Interviewer: Which surface of the target does this binder cover? The target is a phosphotyrosine protein phosphatase I domain-containing protein from Archaea, and the binder is an 83-residue miniprotein.
Target sequence: MNVLFICNQNKNRSKLAEHLFQDKFNARSAGLYNGKPLSKKQLSWADVVVVMDEEQRNEVEKRFPQLSVQKRILSFDIPDVYNYDNPQLKACLELKAKKFACYLS
Starting binder: DAEELEKEIKKLRKEVMKLKKIRSKIQNKVLKILKKMESGGGDPIGEAKVSYLMKKLRKLQRKIEEYEIKIKELKEEIKKLKA

Predicted complex (target, then binder):
């Protein structure tokens, strides 16, 4: 299962998700508004796409409408208030991965 | 009791099936519009329709997710009752 985690900068939410879930599935991450923004190849690689809010979902759909129609895109709904090392971010990511487990296995 | 939960699961599965049929029809419509726009020049009417249909797909997909997650929760509850 190829899972692509997306957030704006790819520093905290999506980067930690990539690290946390390496053993459970083939996890990668990308950013929307950083120096190496999400590419078509990265999106095509994914079986499941995970964004952290609905604004990010809208942006992915705007940039790649044809692929987005054919892909499962989930939103974890985790706000941009946590640093990478914050234990609450880890707990939120694990809780949301459990909630959506039927789509990530 | 477990029988009541199983009845709710059957009801939710029927609702999911209906929603997935609607999703498939809307997905196909979007793909047809996108394919037509790819072969032509700019098409602001097509772009507006795609945006509208994508918003509908998003709402539909979240409702399907809500029901499928609920079904999984009910199945786990049934397992606890039968353990």

Designer: It covers a patch built mostly from target helices. One part, from Glu54 to Glu61, is rich in charge. Next to it, Pro65 to Val69 offers a greasier strip, and near the target's C-terminus Lys99, Phe100, Cys102 and Tyr103 form a third area. Two long binder helices lie across all this. On the first, Gln27, Val30, Leu31 and Leu34 meet the Pro65 to Gln70 stretch. On the second, Met54 reaches Glu61 and Val69, Arg58 and Arg62 face the charged part, and Glu65, Glu68 and Ile69 meet the C-terminal area.

Interviewer: How firm is the evidence?

Designer: Structures and outcomes alike are computed, and no experiment has tested them. Each step is compared with the parent, the best design so far.

Interviewer: The first step is E65L/E68V, on the second helix. What do those glutamates do?

Designer: Both rest against the target's Tyr103, and Glu68 also hydrogen-bonds to it. With the two swaps, predicted affinity is lower, so the starting design remains the parent. The model finds no dependable placement for the variant, so there are no new contacts to read. Losing the hydrogen bond to Tyr103 probably hurts, but the step can't separate the two swaps.

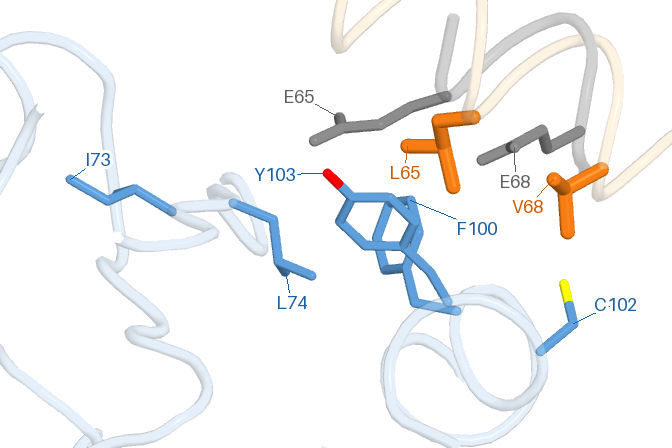
Close-up of E65L/E68V, with the old side chains gray, the new ones orange and target residues including Phe100, Cys102 and Tyr103 blue. In every panel, a dashed line is a polar contact in that particular model; only those that persist from model to model count as bonds in the text.

Interviewer: Next is R62H/K72S, also on the second helix. What is there beforehand?

Designer: Arg62 forms a salt bridge with the target's Glu54 but also sits near Arg57, a like charge. Lys72 only grazes Lys98, Ala101 and Cys102. Predicted affinity is higher, and this double variant becomes the parent. His62 now touches Glu54 and Arg57 lightly, Ser72 grazes Cys102, and the unchanged Leu31 gains contact with Gln66. Perhaps less positive charge near Arg57 and Lys98 outweighs the lost salt bridge. Neither swap can be credited alone.

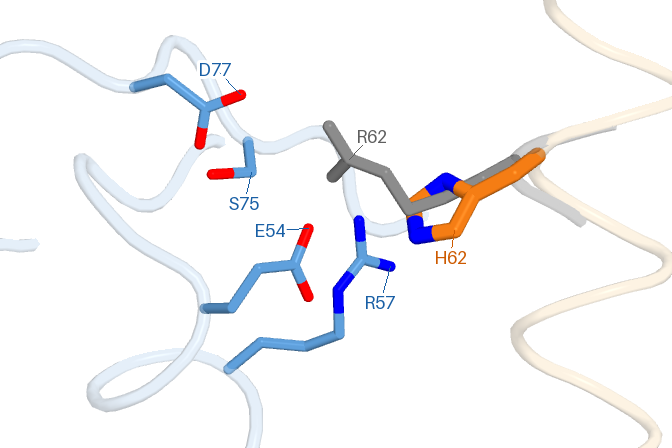
Close-up of R62H beside the target's Glu54 and Arg57.

Interviewer: Then R58Y/I69R. What do the old residues contribute?

Designer: Arg58 is the busiest residue on the second helix: it makes salt bridges with Glu54 and Glu61, hydrogen-bonds to Asn58, and lies against Arg57 despite the like charge. Ile69 sits against Lys99 and Phe100. Predicted affinity is much lower, and the parent stays. The variant's placement is unreliable, so its contacts are unknown. Tyrosine can't replace arginine's charge between two acids, and Arg69 puts a positive charge near Lys99; either could contribute.

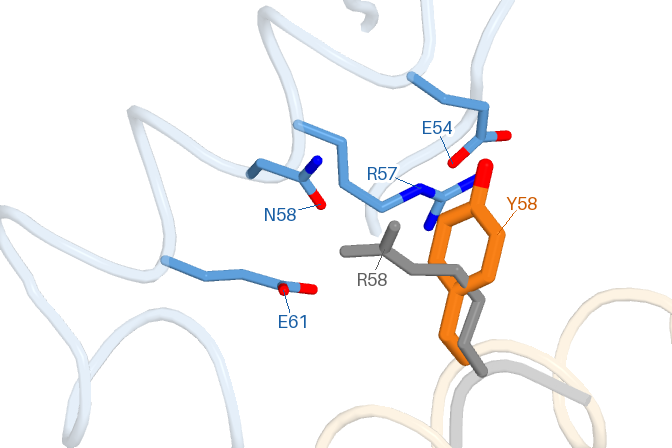
Close-up of R58Y, laid onto the parent's pose, near the target's Glu54, Arg57, Asn58 and Glu61.

Interviewer: The next step is L31F/E65G, one swap on each helix.

Designer: Leu31 nestles against the target's Gln66, Val69 and Gln70, while Glu65 covers part of Tyr103. Predicted affinity is much lower, and the parent is kept. Again the model settles on no clear arrangement. Phenylalanine may be too bulky for leucine's place, and glycine has no side chain to offer Tyr103, but the two effects are entangled.

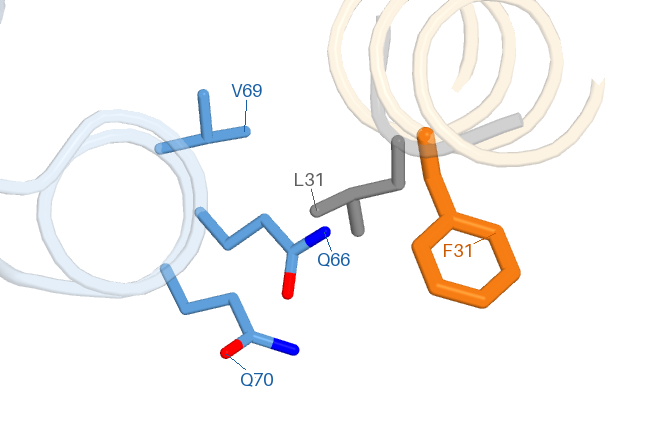
Close-up of L31F, laid onto the parent's pose, with the target's Gln66, Val69 and Gln70.

Interviewer: And L31A/I69Y, which shrinks Leu31 and puts an aromatic ring at position 69?

Designer: The starting contacts are those already described: Leu31 on Gln66, Val69 and Gln70, and Ile69 on Lys99 and Phe100. Predicted affinity is much lower here too, so the parent doesn't change. No trustworthy complex emerges. Alanine has less greasy surface to give Val69, which may matter, but the tyrosine could be equally to blame.

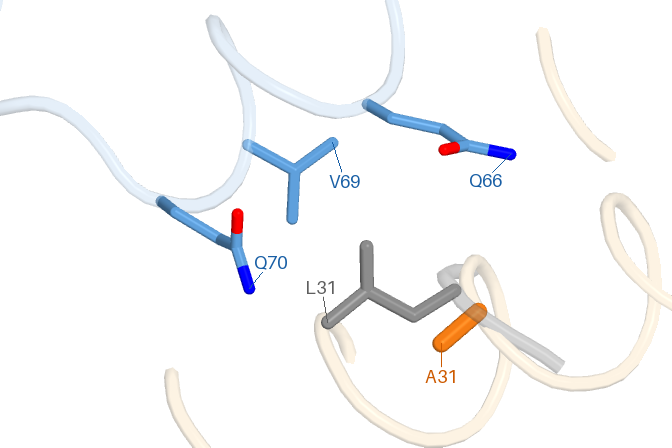
Close-up of L31A, laid onto the parent's pose, with the target's Gln66, Val69 and Gln70.

Interviewer: Now E38W/E68K. Where does Glu38 sit?

Designer: It is near the end of the first helix, hydrogen-bonded to the target's Gln66. Glu68 holds Tyr103 by contact and a hydrogen bond. Predicted affinity falls a long way, and the parent carries on. The modelled binder has no settled position. Lysine reverses the charge at 68, probably upsetting the pairing with Tyr103, though the large tryptophan at 38 may also interfere.

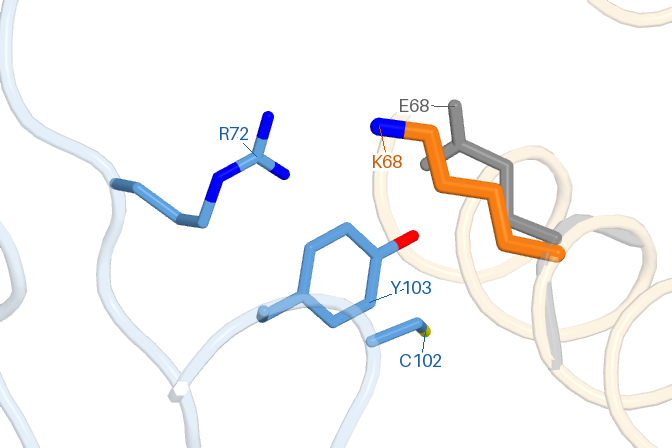
Close-up of E68K, laid onto the parent's pose, near the target's Arg72, Cys102 and Tyr103.

Interviewer: Q27M/S72F puts greasier side chains at two places. What do they replace?

Designer: Gln27 lies on the target's Val69 and hydrogen-bonds to its backbone; Ser72 just brushes Cys102. Predicted affinity is essentially unchanged, so the parent stays. Met27 keeps the contact with Val69 but not the hydrogen bond, and Phe72 now covers Ala101 and Cys102. Elsewhere Leu31 loses Gln66. The gains and losses may roughly cancel.

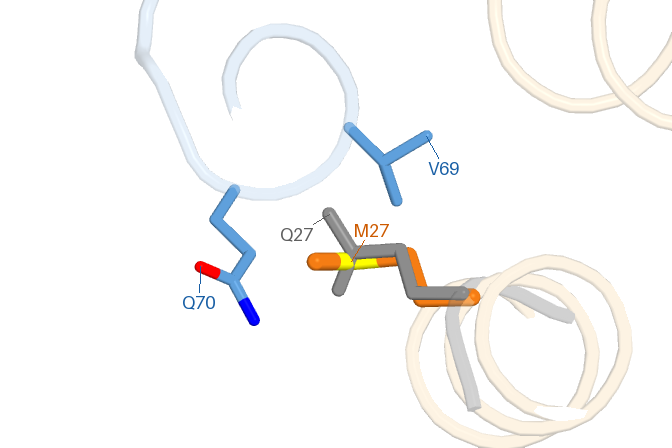
Close-up of Q27M beside the target's Val69 and Gln70.

Interviewer: Next, H62A/K70R. Does either position do much?

Designer: His62 lightly touches Glu54 and Arg57, and Lys70 has no lasting contact with the target. Predicted affinity barely moves, and the parent is retained. Neither Ala62 nor Arg70 makes a lasting contact. That fits how little the parent's side chains touch at these positions.

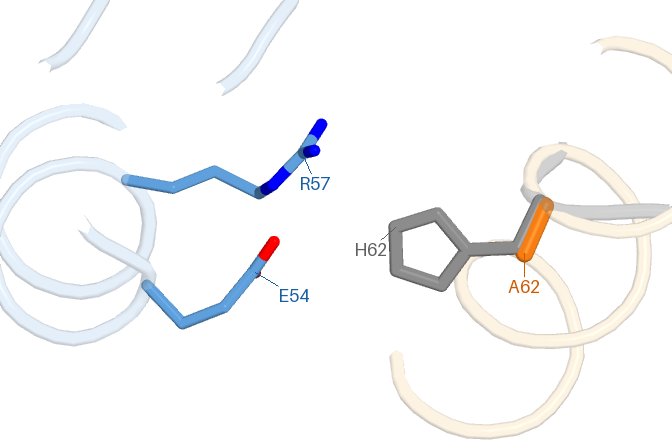
Close-up of H62A near the target's Glu54 and Arg57.

Interviewer: What about I64N/S72H?

Designer: Ile64 skims Tyr103, and Ser72 skims Cys102. Predicted affinity is about the same, leaving the parent in place. Asn64 still only skims Tyr103, while His72 rests more fully on Cys102. The extra contact brings no visible benefit, perhaps because this is the margin of the interface.

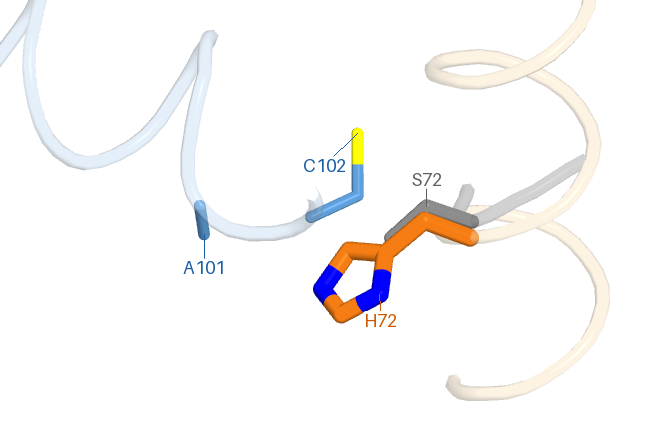
Close-up of S72H with the target's Ala101 and Cys102.

Interviewer: Q27V/E68L returns to two positions already tried.

Designer: In the parent, Gln27 contacts Val69 and hydrogen-bonds to its backbone, and Glu68 does similar double duty at Tyr103. Predicted affinity is much lower, and the parent holds. The model can't place this variant dependably. Both new side chains are greasy and can't make the old side-chain hydrogen bonds. Met27 manages without one, so the loss at Glu68 looks the likelier problem, but this isn't isolated.

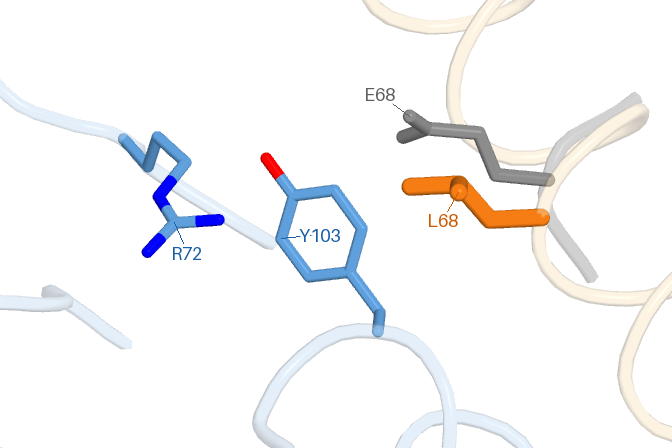
Close-up of E68L with the target's Arg72 and Tyr103.

Interviewer: Then L31Y/M54R, with one swap on each helix.

Designer: Leu31 has its usual trio of Gln66, Val69 and Gln70. Met54 sits against Glu61 and Val69. Predicted affinity drops heavily, so the parent is unchanged. No stable arrangement is predicted. Arginine could suit Glu61 by charge but is a poor match for greasy Val69, and Tyr31 is bulkier than leucine. Which matters more is unknown.

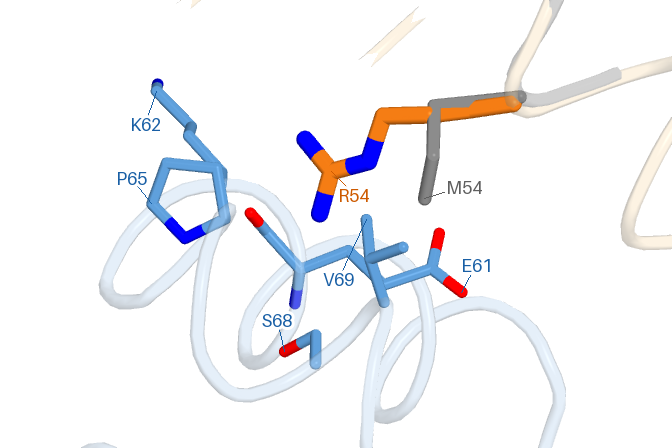
Close-up of M54R, laid onto the parent's pose, near the target's Glu61, Pro65, Ser68 and Val69.

Interviewer: And Q27N/I69E?

Designer: Gln27 has its contact and hydrogen bond at Val69; Ile69 covers Lys99 and Phe100. Predicted affinity is again much lower, and the parent survives. The binder's position can't be trusted. Asn27 is shorter than glutamine and may not reach as well. Glu69 could attract Lys99, yet it gives Phe100 a charge in place of a greasy side chain.

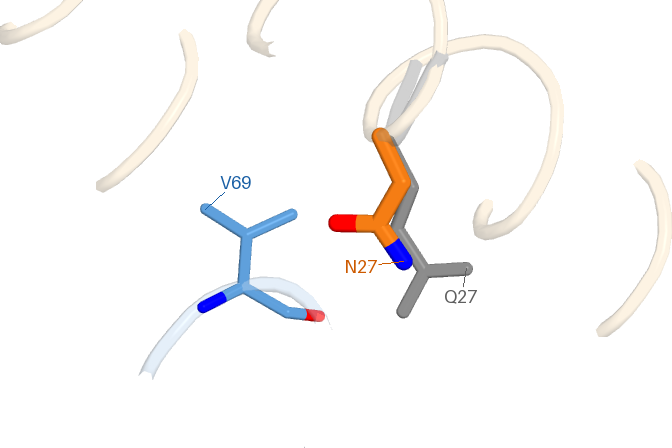
Close-up of Q27N, laid onto the parent's pose, beside the target's Val69.

Interviewer: L34M/S72Q comes next. What does Leu34 touch?

Designer: It lies on the target's Pro65 and Gln66, while Ser72 grazes Cys102. Predicted affinity stays level, and so does the parent. Met34 keeps both contacts and adds Val69; Gln72 gains hydrogen bonds to the backbone of Lys98 and Cys102. The added contacts don't explain why nothing improves.

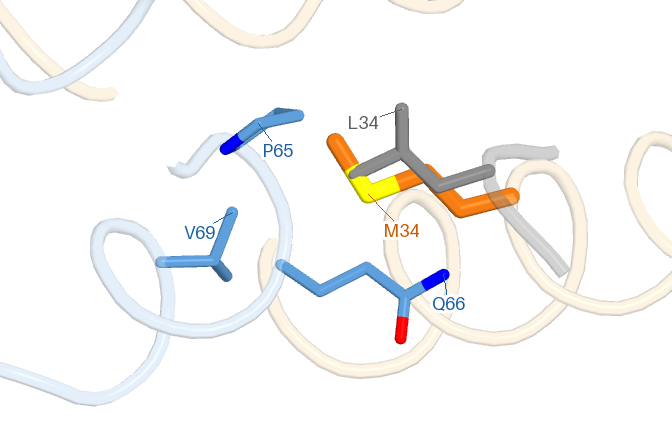
Close-up of L34M with the target's Pro65, Gln66 and Val69.

Interviewer: Now L31I/E68Y, where leucine gives way to its close relative.

Designer: Leu31 touches Gln66, Val69 and Gln70, and Glu68 both covers and hydrogen-bonds to Tyr103. Predicted affinity is much lower, and the parent remains. This time there are contacts to read. Ile31 keeps Val69 and Gln70 but loses Gln66. Tyr68 covers Cys102 and Tyr103, and the binder's Gln61 gains a hydrogen bond to Tyr103. Arg58 loses its salt bridge with Glu54, and Arg23 moves away from like-charged Arg72. The lost salt bridge may contribute, but the contacts don't fully explain so large a drop.

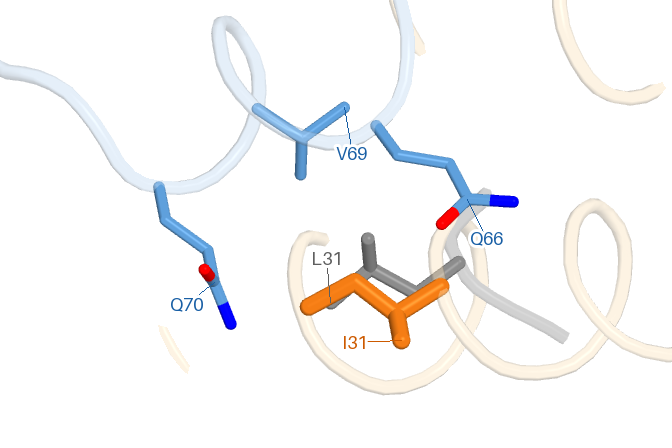
Close-up of L31I with the target's Gln66, Val69 and Gln70.

Interviewer: Q27K/M54F puts a positive charge on one helix and an aromatic ring on the other.

Designer: Gln27 lies on Val69 and hydrogen-bonds to its backbone; Met54 meets Glu61 and Val69. Predicted affinity is higher, and this variant becomes the new parent. Lys27 preserves both of glutamine's interactions. Phe54 keeps Met54's contacts and adds Pro65 and Ser68, while Leu31 gives up Gln66 and Gln70. The broad aromatic side chain plausibly helps by covering more of the surface, but the swaps arrive together, so the credit is shared.

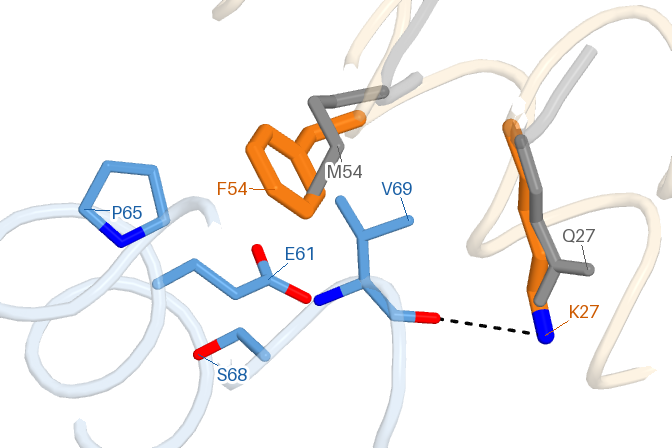
Close-up of Q27K/M54F with the target's Glu61, Pro65, Ser68 and Val69.

Interviewer: On that parent, what does D1G/V30A do?

Designer: Asp1 has no lasting target contact, and Val30 rests on the target's Val69. Predicted affinity is nearly the same, so the parent stays. Gly1 is equally detached, and Ala30 only grazes Val69. Neighbors such as Lys27 and Phe54 also cover Val69, which may soften the loss.

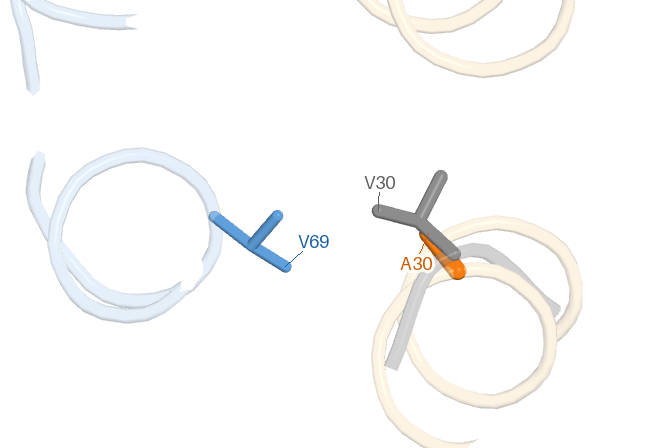
Close-up of V30A beside the target's Val69.

Interviewer: And L34I/K80A?

Designer: Leu34 lies on Pro65 and Gln66; Lys80 makes no lasting contact. Predicted affinity shows no real change, and the parent is kept. Ile34 holds the same two residues, and Ala80 stays clear of the target. One greasy side chain of similar size seems to serve as well as another at 34.

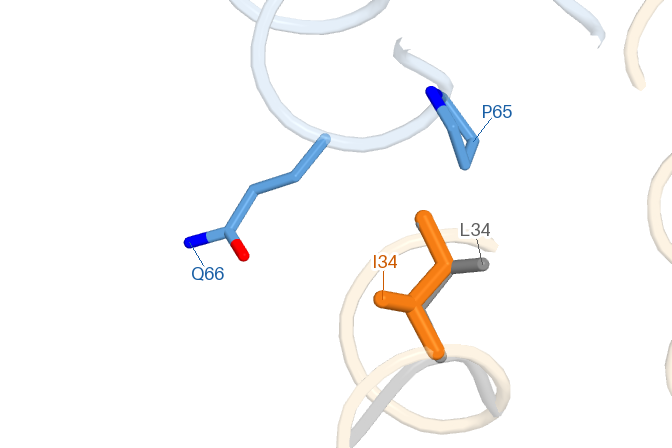
Close-up of L34I with the target's Pro65 and Gln66.

Interviewer: Which design stands as the best?

Designer: The one carrying R62H/K72S and Q27K/M54F. Its predicted affinity is much higher than the starting design's, and its modelled interface is well defined. His62 now hydrogen-bonds to Glu54.
Final binder: DAEELEKEIKKLRKEVMKLKKIRSKIKNKVLKILKKMESGGGDPIGEAKVSYLFKKLRKLQHKIEEYEIKISELKEEIKKLKA

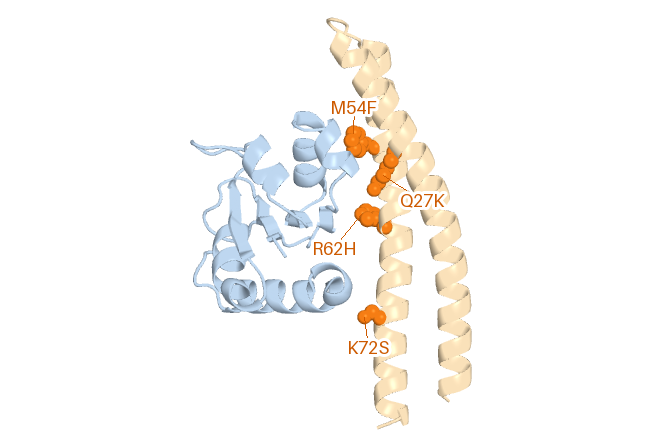
The whole final complex, with the target pale blue, the binder pale orange and the side chains that differ from the start as orange spheres.

Interviewer: So what does this target want from a binder?

Designer: The predictions favor a greasy first-helix face against Pro65 to Val69. Leucine is the safest choice at 31: phenylalanine, alanine, tyrosine and isoleucine all come with large drops, though always beside another swap. Position 34 is more tolerant, accepting leucine, methionine or isoleucine, and 30 tolerates alanine. At 27, lysine, glutamine and methionine all look workable; valine and asparagine appear only in steps that fail in prediction, each with a risky partner.

On the second helix, the predictions favor phenylalanine at 54, within reach of Pro65 and Val69, and give no support to arginine there. Keeping Arg58 between the acids Glu54 and Glu61 looks wise, though its one replacement comes paired with a swap at 69. Glu68 is best kept for Tyr103: valine, lysine, leucine and tyrosine all accompany losses. Glu65 also seems worth keeping, with less certainty. Ile69 should stay greasy beside Phe100, since arginine, tyrosine and glutamate all appear in failing steps.

At the edges, the predictions favor less positive charge near Arg57 and Lys98. Histidine or alanine serves at 62, and 72 accepts serine, phenylalanine, histidine or glutamine with little difference. More contact there doesn't bring higher predicted affinity, so effort is better spent on protecting the core positions.